User: Which surface of this HNH nuclease domain-containing protein does my antibody Fv cover?

Target: MANWTTENIKAVWEKAEVDKDHASNKYRKDQCGAWIKFDEYGNRYSSYGWEIDHITHVSKGGGDSLSNLRPLQWENNASRSDGRLKAVITSDGNKNVRVG

Starting Fv: VH: QVQLVQSGAEVKKPGSSVKVSCKASGYNFPLHPHHWVRQAPGQGLEWMGEILAVFGITDYNQRFKGRVTITADESTSTAYMELSSLRSEDTAVYYCAREPSEDEEDSGIWGQGTLVTVSS VL: DIVMTQTPLSLSVTPGQPASISCRSSQSPSPSDGILELHWYLQKPGQSPQLLIYELSNRASGVPDRFSGSGSGTDFTLKISRVEAEDVGVYYCMQEGNDENTFGQGTKLEIK

Backbone model:
Amino acid sequence: MANWTTENIKAVWEKAEVDKDHASNKYRKDQCGAWIKFDEYGNRYSSYGWEIDHITHVSKGGGDSLSNLRPLQWENNASRSDGRLKAVITSDGNKNVRVG
Amino acid sequence: QVQLVQSGAEVKKPGSSVKVSCKASGYNFPLHPHHWVRQAPGQGLEWMGEILAVFGITDYNQRFKGRVTITADESTSTAYMELSSLRSEDTAVYYCAREPSEDEEDSGIWGQGTLVTVSS
Amino acid sequence: DIVMTQTPLSLSVTPGQPASISCRSSQSPSPSDGILELHWYLQKPGQSPQLLIYELSNRASGVPDRFSGSGSGTDFTLKISRVEAEDVGVYYCMQEGNDENTFGQGTKLEIK
């Protein structure tokens, strides 16, 4: 697993969807609509935990450039083998819920 | 092993400044907001401000009207709080605390507190 | 600007009995339907404050399940289903908002 620098983590976080009702340095949404909390980076104990995902998987030649990285809530990240992203977690109001 | 360790007690004269340090260990310090909170003798908790080092963002309680300055040194994982133009009413225990997080062992972390006594 | 008002300010409880502490904000701590950042802390005699409940209802690490938090709008409650001797101390609610963070004035819990 790559050791991302704090600058990498910040840059990837800034790609996440901003929600106008929350401070963008605290909460954002991943591509699946799940809430992620900045300071829960790498925390699989938290429902707001998130990780850095390679859009093009490393096994298929994907690199570490910012354009190939995205922030994902950790269950959404874990559910993606090297296939297409399938939402497992999304939001309902102010909490994360399981899609299916 | 996750902890916040603050600098030692200080005795100050009115009109001077104090700078309290708060050294973090066991986690990625710049990614977590850190708060400063004080407690005057026999009184409740008073929020002073916060810092999120990786973003270079600080936020302050307006009641201090620019007397408080919060900084961080990422290389030493240390937050600092400086309170200027000290008055006797600033006599308090000063705490640093990490933002609450959902963690199996370390969801809420506070420093041990630093007593600052302001007397003539 | 946001004031957090706790009631009661002092509470004396027989061991084994329930306790309830109320915290009321002068305005909603979170802007409209957002994530609610309301926390509860306990300060035991001679100690630093410790986190009990974060984000309204989540128990912090190591906090017994006899502690629970709830609420909505501007009214929030900490409940202790069975008070024990180790629960003595001062309880604080705290809100985090867009512009400022605020503690309640505290509730002292004693064993009678």

Advisor: The heavy chain covers a helical patch at T6, I9 and K10, along with N25, F38 and the loop from D39 to S46. The light chain meets D21, H22, K26, Y27, W35, K37, Y48 and N94. Binder residues carry H: or L:, target residues have no prefix, and numbering is sequential along each chain. All structures and binding changes here are computed predictions, not measurements.

User: What does H:F55L+L:E55W do?

Advisor: Predicted affinity is far lower. In the starting design, H:F55 rests against K10, N25 and F38, while L:E55 hydrogen-bonds to Y27 and forms a salt bridge with K37. The candidate cannot be placed reliably, so its contacts are unknown and either mutation could be responsible.

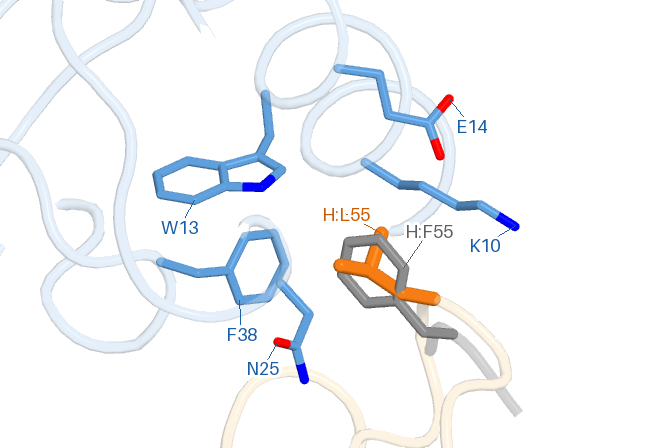
H:F55L, with the old side chain gray, the new one orange, and target residues K10, W13, E14, N25 and F38 blue. Each close-up shows one of several predicted models, with close polar atoms joined by dashes; the text follows the consensus of the predictions, so the two can differ.

User: And H:E102S+L:E37F?

Advisor: This candidate ranks worse than the start. Serine still hydrogen-bonds to E40, N43 and S46 but gives up glutamate's contact with Y45. L:F37 stays against Y27, losing its hydrogen bond there and the salt bridge to K26. K26 also exchanges L:E96 for H:E50 as a partner. The two mutations' costs cannot be separated.

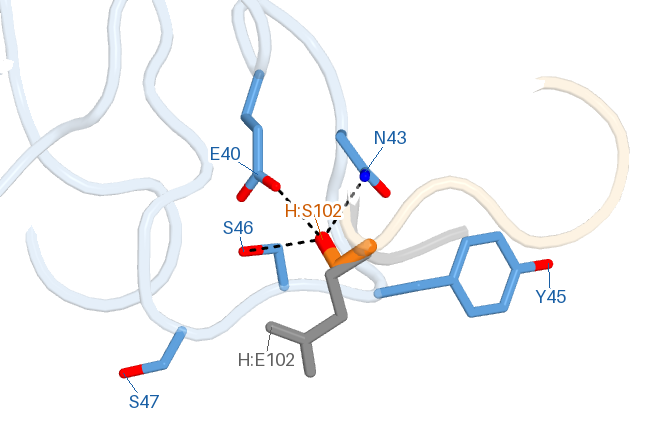
H:E102S beside target residues E40, N43, Y45 and S46.

User: What about H:E102W?

Advisor: The predicted effect is negative. Tryptophan lies against N43 and Y45, but the backbone hydrogen bonds to E40 and N43 disappear, as does the bond to S46. This polar loop probably favors hydrogen bonding over a bulky ring.

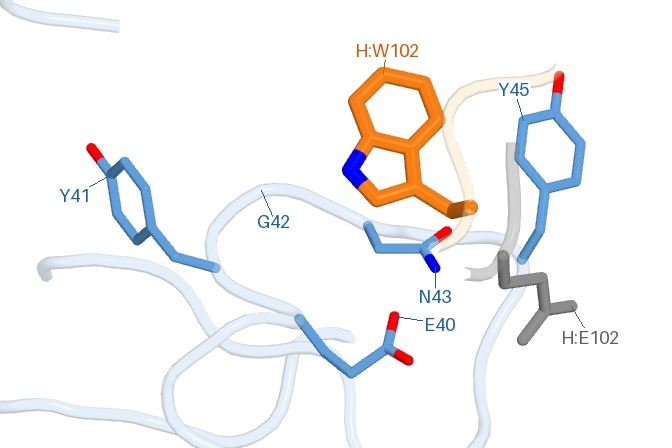
H:E102W near target residues E40, N43 and Y45, with the old binder overlaid on the new pose.

User: How does H:I57Q fare?

Advisor: It outperforms the start in silico and becomes the running best. Isoleucine simply leans on N25, whereas glutamine hydrogen-bonds to it, plausibly because two amides offer each other matching donors and acceptors. Elsewhere, L:D33 gains a backbone-to-backbone hydrogen bond with N94.

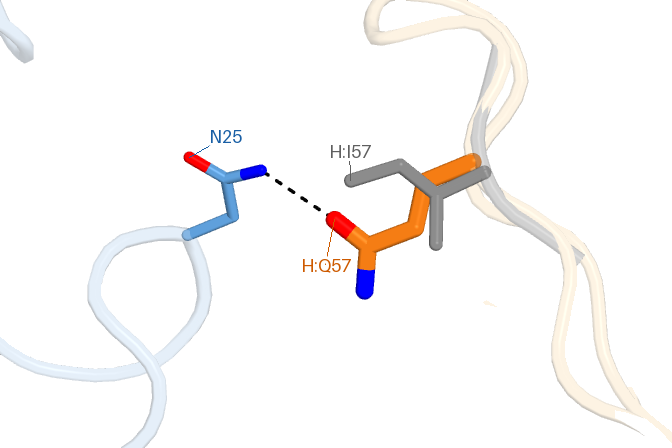
H:I57Q next to target residue N25.

User: What happens on adding L:I35E+L:E96Y?

Advisor: Predicted affinity is lower than for the running best. L:I35 nestles among H22, Y27, W35, Y48 and N94, with a backbone hydrogen bond to H22; glutamate keeps only Y48. L:Y96 loses the K26 salt bridge and finds no lasting partner. A charge likely suits that aromatic cluster poorly, though the missing bridge may also matter.

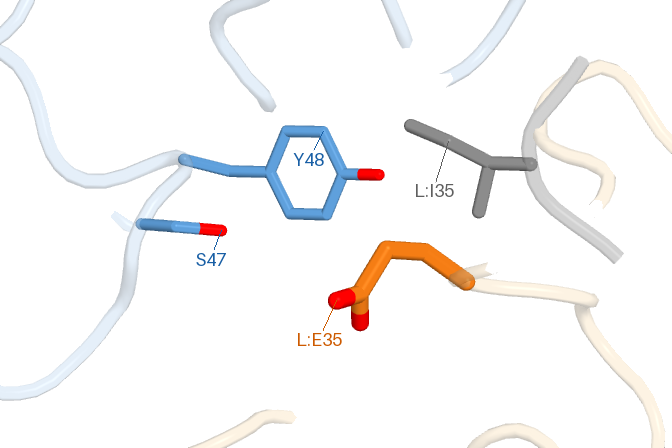
L:I35E near target residues S47 and Y48, with the old binder overlaid on the new pose.

User: And H:Q57L?

Advisor: It ranks far worse. Leucine touches N25 but cannot make glutamine's hydrogen bond. Like the comparison with isoleucine, this suggests that N25 prefers a polar partner, although the contacts do not explain why the drop is so large.

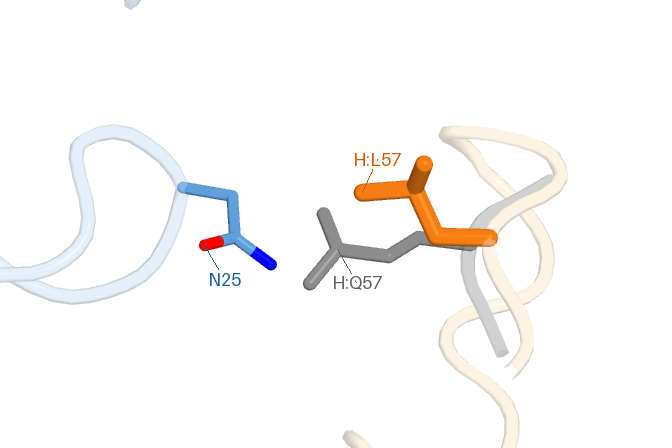
H:Q57L next to target residue N25.

User: What does H:P33L+H:F55I do?

Advisor: The predicted effect is strongly negative. In the running best, H:P33 touches D39, and H:F55 spans K10, E14, N25 and F38. No dependable arrangement emerges for the candidate. Losing proline's rigidity or phenylalanine's broad face could each contribute.

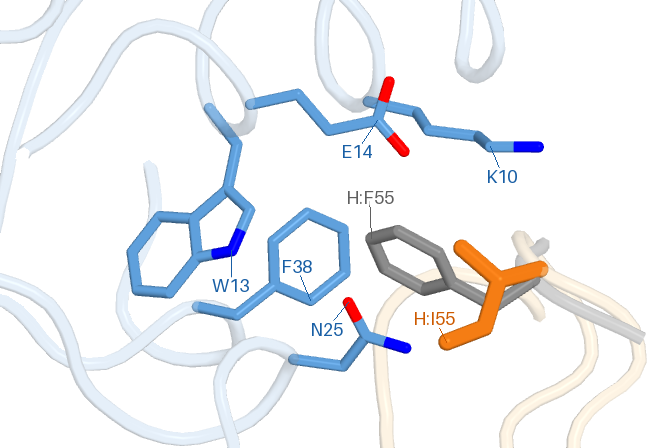
H:F55I near target residues K10, E14, N25 and F38, with the variant overlaid on the earlier design's pose.

User: How about H:L31Y+H:V54Y?

Advisor: It underperforms in silico by a wide margin. H:L31 fits against T6, I9 and F38, and H:V54 against T6, K10 and F38. Two tyrosines may overcrowd this shared patch, but the candidate's placement is too uncertain to tell.

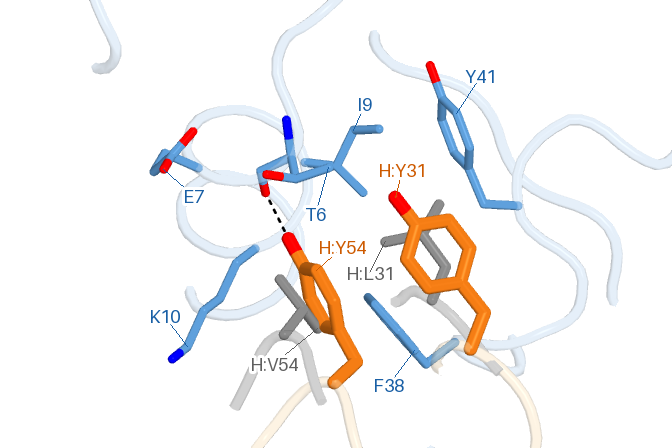
H:L31Y+H:V54Y beside target residues T6, I9, K10 and F38.

User: What comes of L:P31K+L:E37Y?

Advisor: This candidate ranks worse. Proline sits against D21, which lysine only grazes. Tyrosine gives up glutamate's K26 salt bridge and Y27 contact, merely brushing H22. Neither replacement appears to settle onto the surface, and H:E102 also loses its backbone bond to N43.

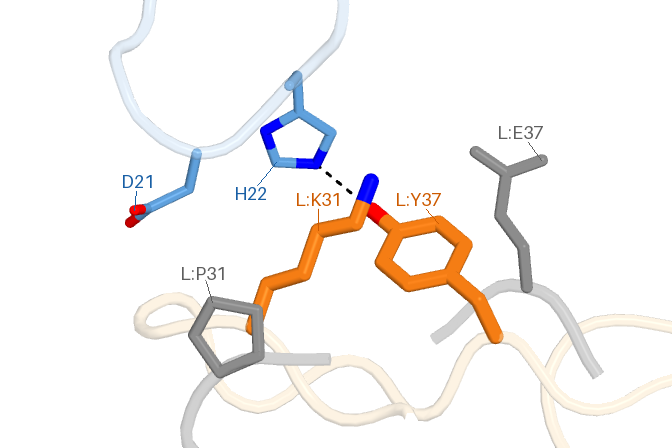
L:P31K+L:E37Y near target residues D21 and H22, with the old binder overlaid on the new pose.

User: And H:F55I+H:Q57R?

Advisor: Predicted affinity is much lower. The pair removes both the ring lying against K10 and F38 and the amide bonded to N25. With no trustworthy model of the complex, what isoleucine and arginine do instead is unclear.

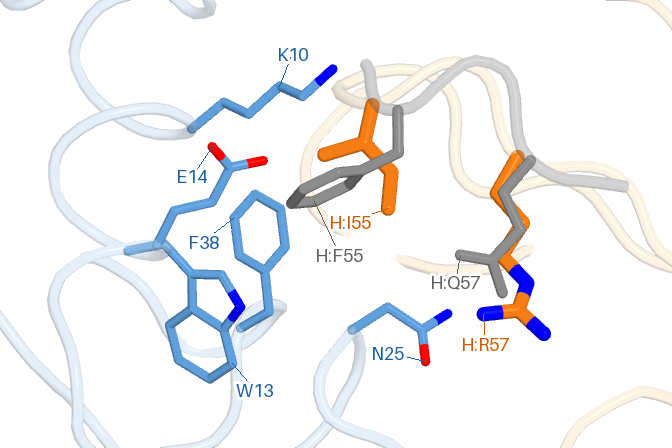
H:F55I+H:Q57R beside target residues K10, E14, N25 and F38.

User: What about H:F55I+L:G34N?

Advisor: It ranks far worse. In the running best, H:F55 covers the helix and L:G34 makes a backbone hydrogen bond to N94; the new contacts cannot be assigned with confidence. Every candidate so far that replaces H:F55 drops steeply, which suggests the ring matters, though none changes it alone.

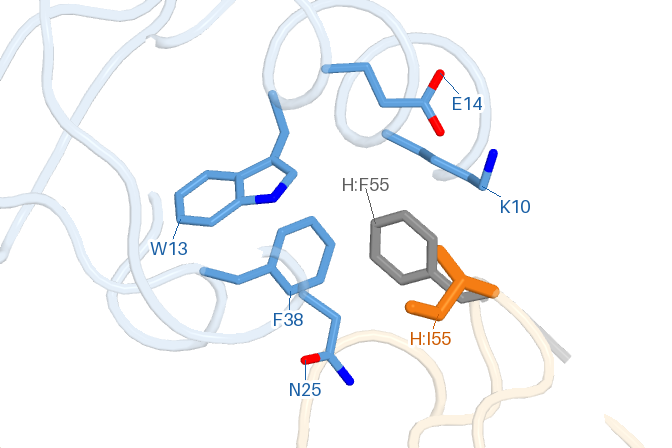
H:F55I among target residues K10, W13, E14, N25 and F38.

User: How does H:L31V fare?

Advisor: The predicted effect is negative. Valine keeps T6 and F38 but loses I9, so leucine's extra reach probably helps fill this hydrophobic patch. The backbone bond from L:G34 to N94 also disappears.

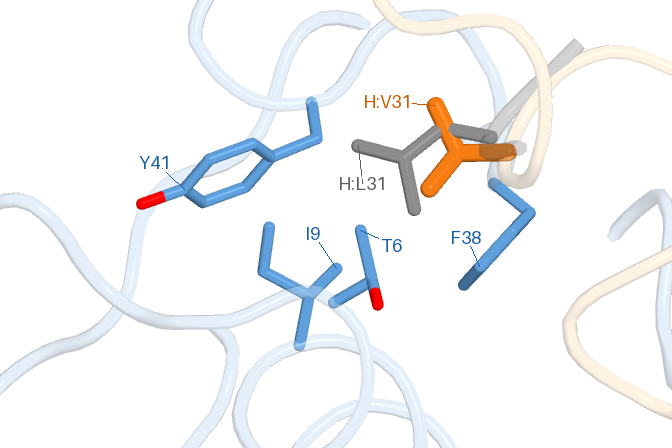
H:L31V beside target residues T6, I9, F38 and Y41.

User: What does L:E37L+L:N98K do?

Advisor: Predicted affinity is higher, and both mutations join H:I57Q in the running best. Leucine stays against Y27 but gives up the salt bridge to K26, which now pairs with H:E50. L:N98 hydrogen-bonds to the backbone of A23; the longer lysine instead reaches the backbone of K20 and lies along H22. An acid at L:37 thus seems dispensable, though either mutation could supply the gain.

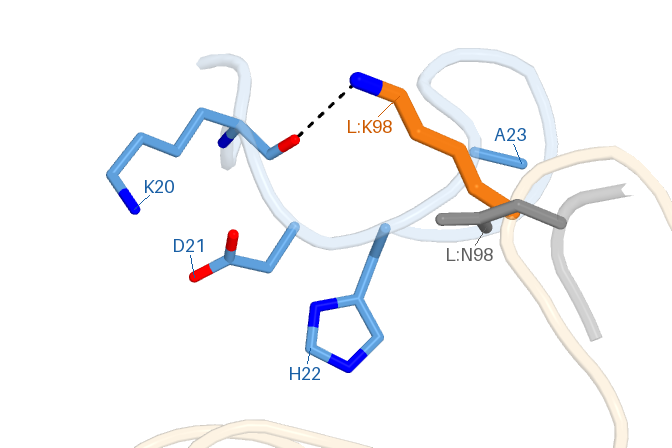
L:N98K beside target residues K20, D21, H22 and A23.

User: And H:L52I?

Advisor: Predicted affinity is essentially unchanged, so the running best keeps leucine. Leucine touches N25 and F38, while isoleucine touches N25 and K26, apparently an even trade between similar hydrophobic side chains.

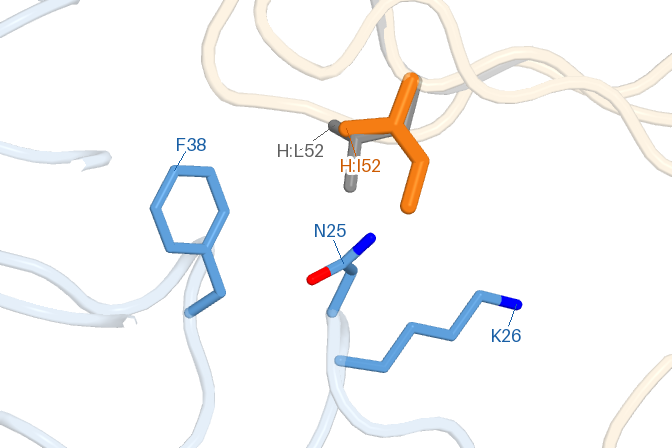
H:L52I near target residues N25, K26 and F38.

User: How about H:S101L+L:G34A?

Advisor: It outperforms the running best in silico and takes its place. Serine's hydrogen bond to E40 gives way to leucine resting on D39 and E40, and H:E102 gains a bond to the backbone of S47. Glycine only skims H22, W35, G93 and N94, whereas alanine settles against H22. Closer packing may explain the gain, but neither mutation is tested alone.

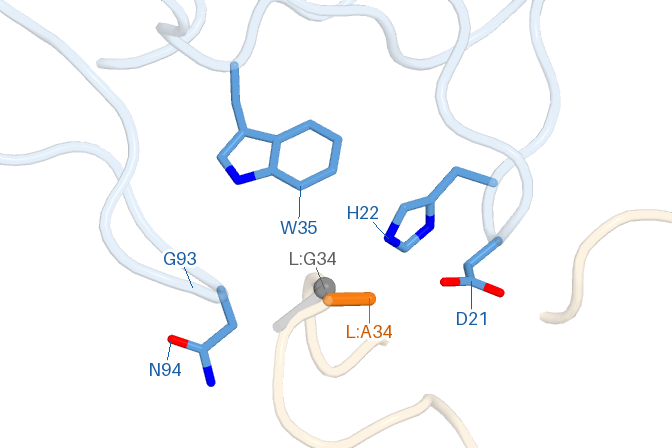
L:G34A among target residues H22, W35, G93 and N94.

User: Which design is best overall?

Advisor: The one carrying H:I57Q+H:S101L+L:G34A+L:E37L+L:N98K. It ranks far better than the start, and its interface is predicted with confidence.

Final Fv: VH: QVQLVQSGAEVKKPGSSVKVSCKASGYNFPLHPHHWVRQAPGQGLEWMGEILAVFGQTDYNQRFKGRVTITADESTSTAYMELSSLRSEDTAVYYCAREPLEDEEDSGIWGQGTLVTVSS VL: DIVMTQTPLSLSVTPGQPASISCRSSQSPSPSDAILLLHWYLQKPGQSPQLLIYELSNRASGVPDRFSGSGSGTDFTLKISRVEAEDVGVYYCMQEGKDENTFGQGTKLEIK

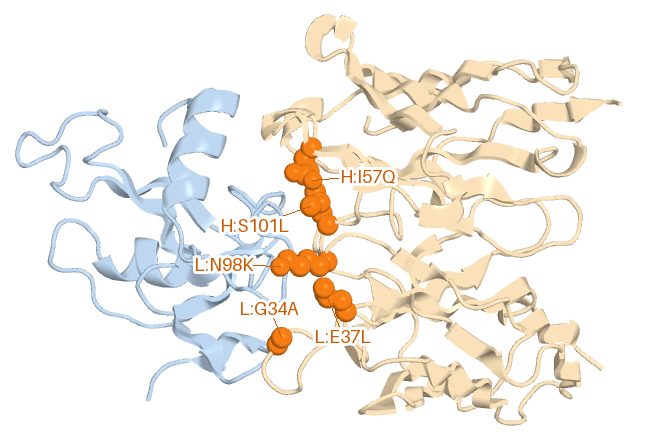
The whole final complex, with the target pale blue, the binder pale orange, and side chains that differ from the start as orange spheres.

User: What does this target want from a binder?

Advisor: The predictions favor hydrophobic cover over the helix and F38: leucine at H:31 to reach I9, probably with a compact H:V54 and an aromatic H:F55. They favor hydrogen bonding from H:Q57 to N25 and from H:E102 to the loop around E40 and S46. Single mutations support the choices at H:31, H:57 and H:102, while H:52 accepts leucine or isoleucine.

Paired mutations give more tentative support to nonpolar L:A34, L:I35 and L:L37 around H22 and Y27, to L:K98 reaching the K20 backbone, and to H:L101 over D39 and E40. In the final model, the acids H:E50, H:E99 and L:E96 surround K26, with H:E99 also pairing with K37.

The predictions argue against valine at H:31, leucine at H:57 and tryptophan at H:102. With less certainty about the cause, they also disfavor replacing the H:F55 ring, placing tyrosines together at H:31 and H:54, an acid at L:35, and aromatic side chains at L:37.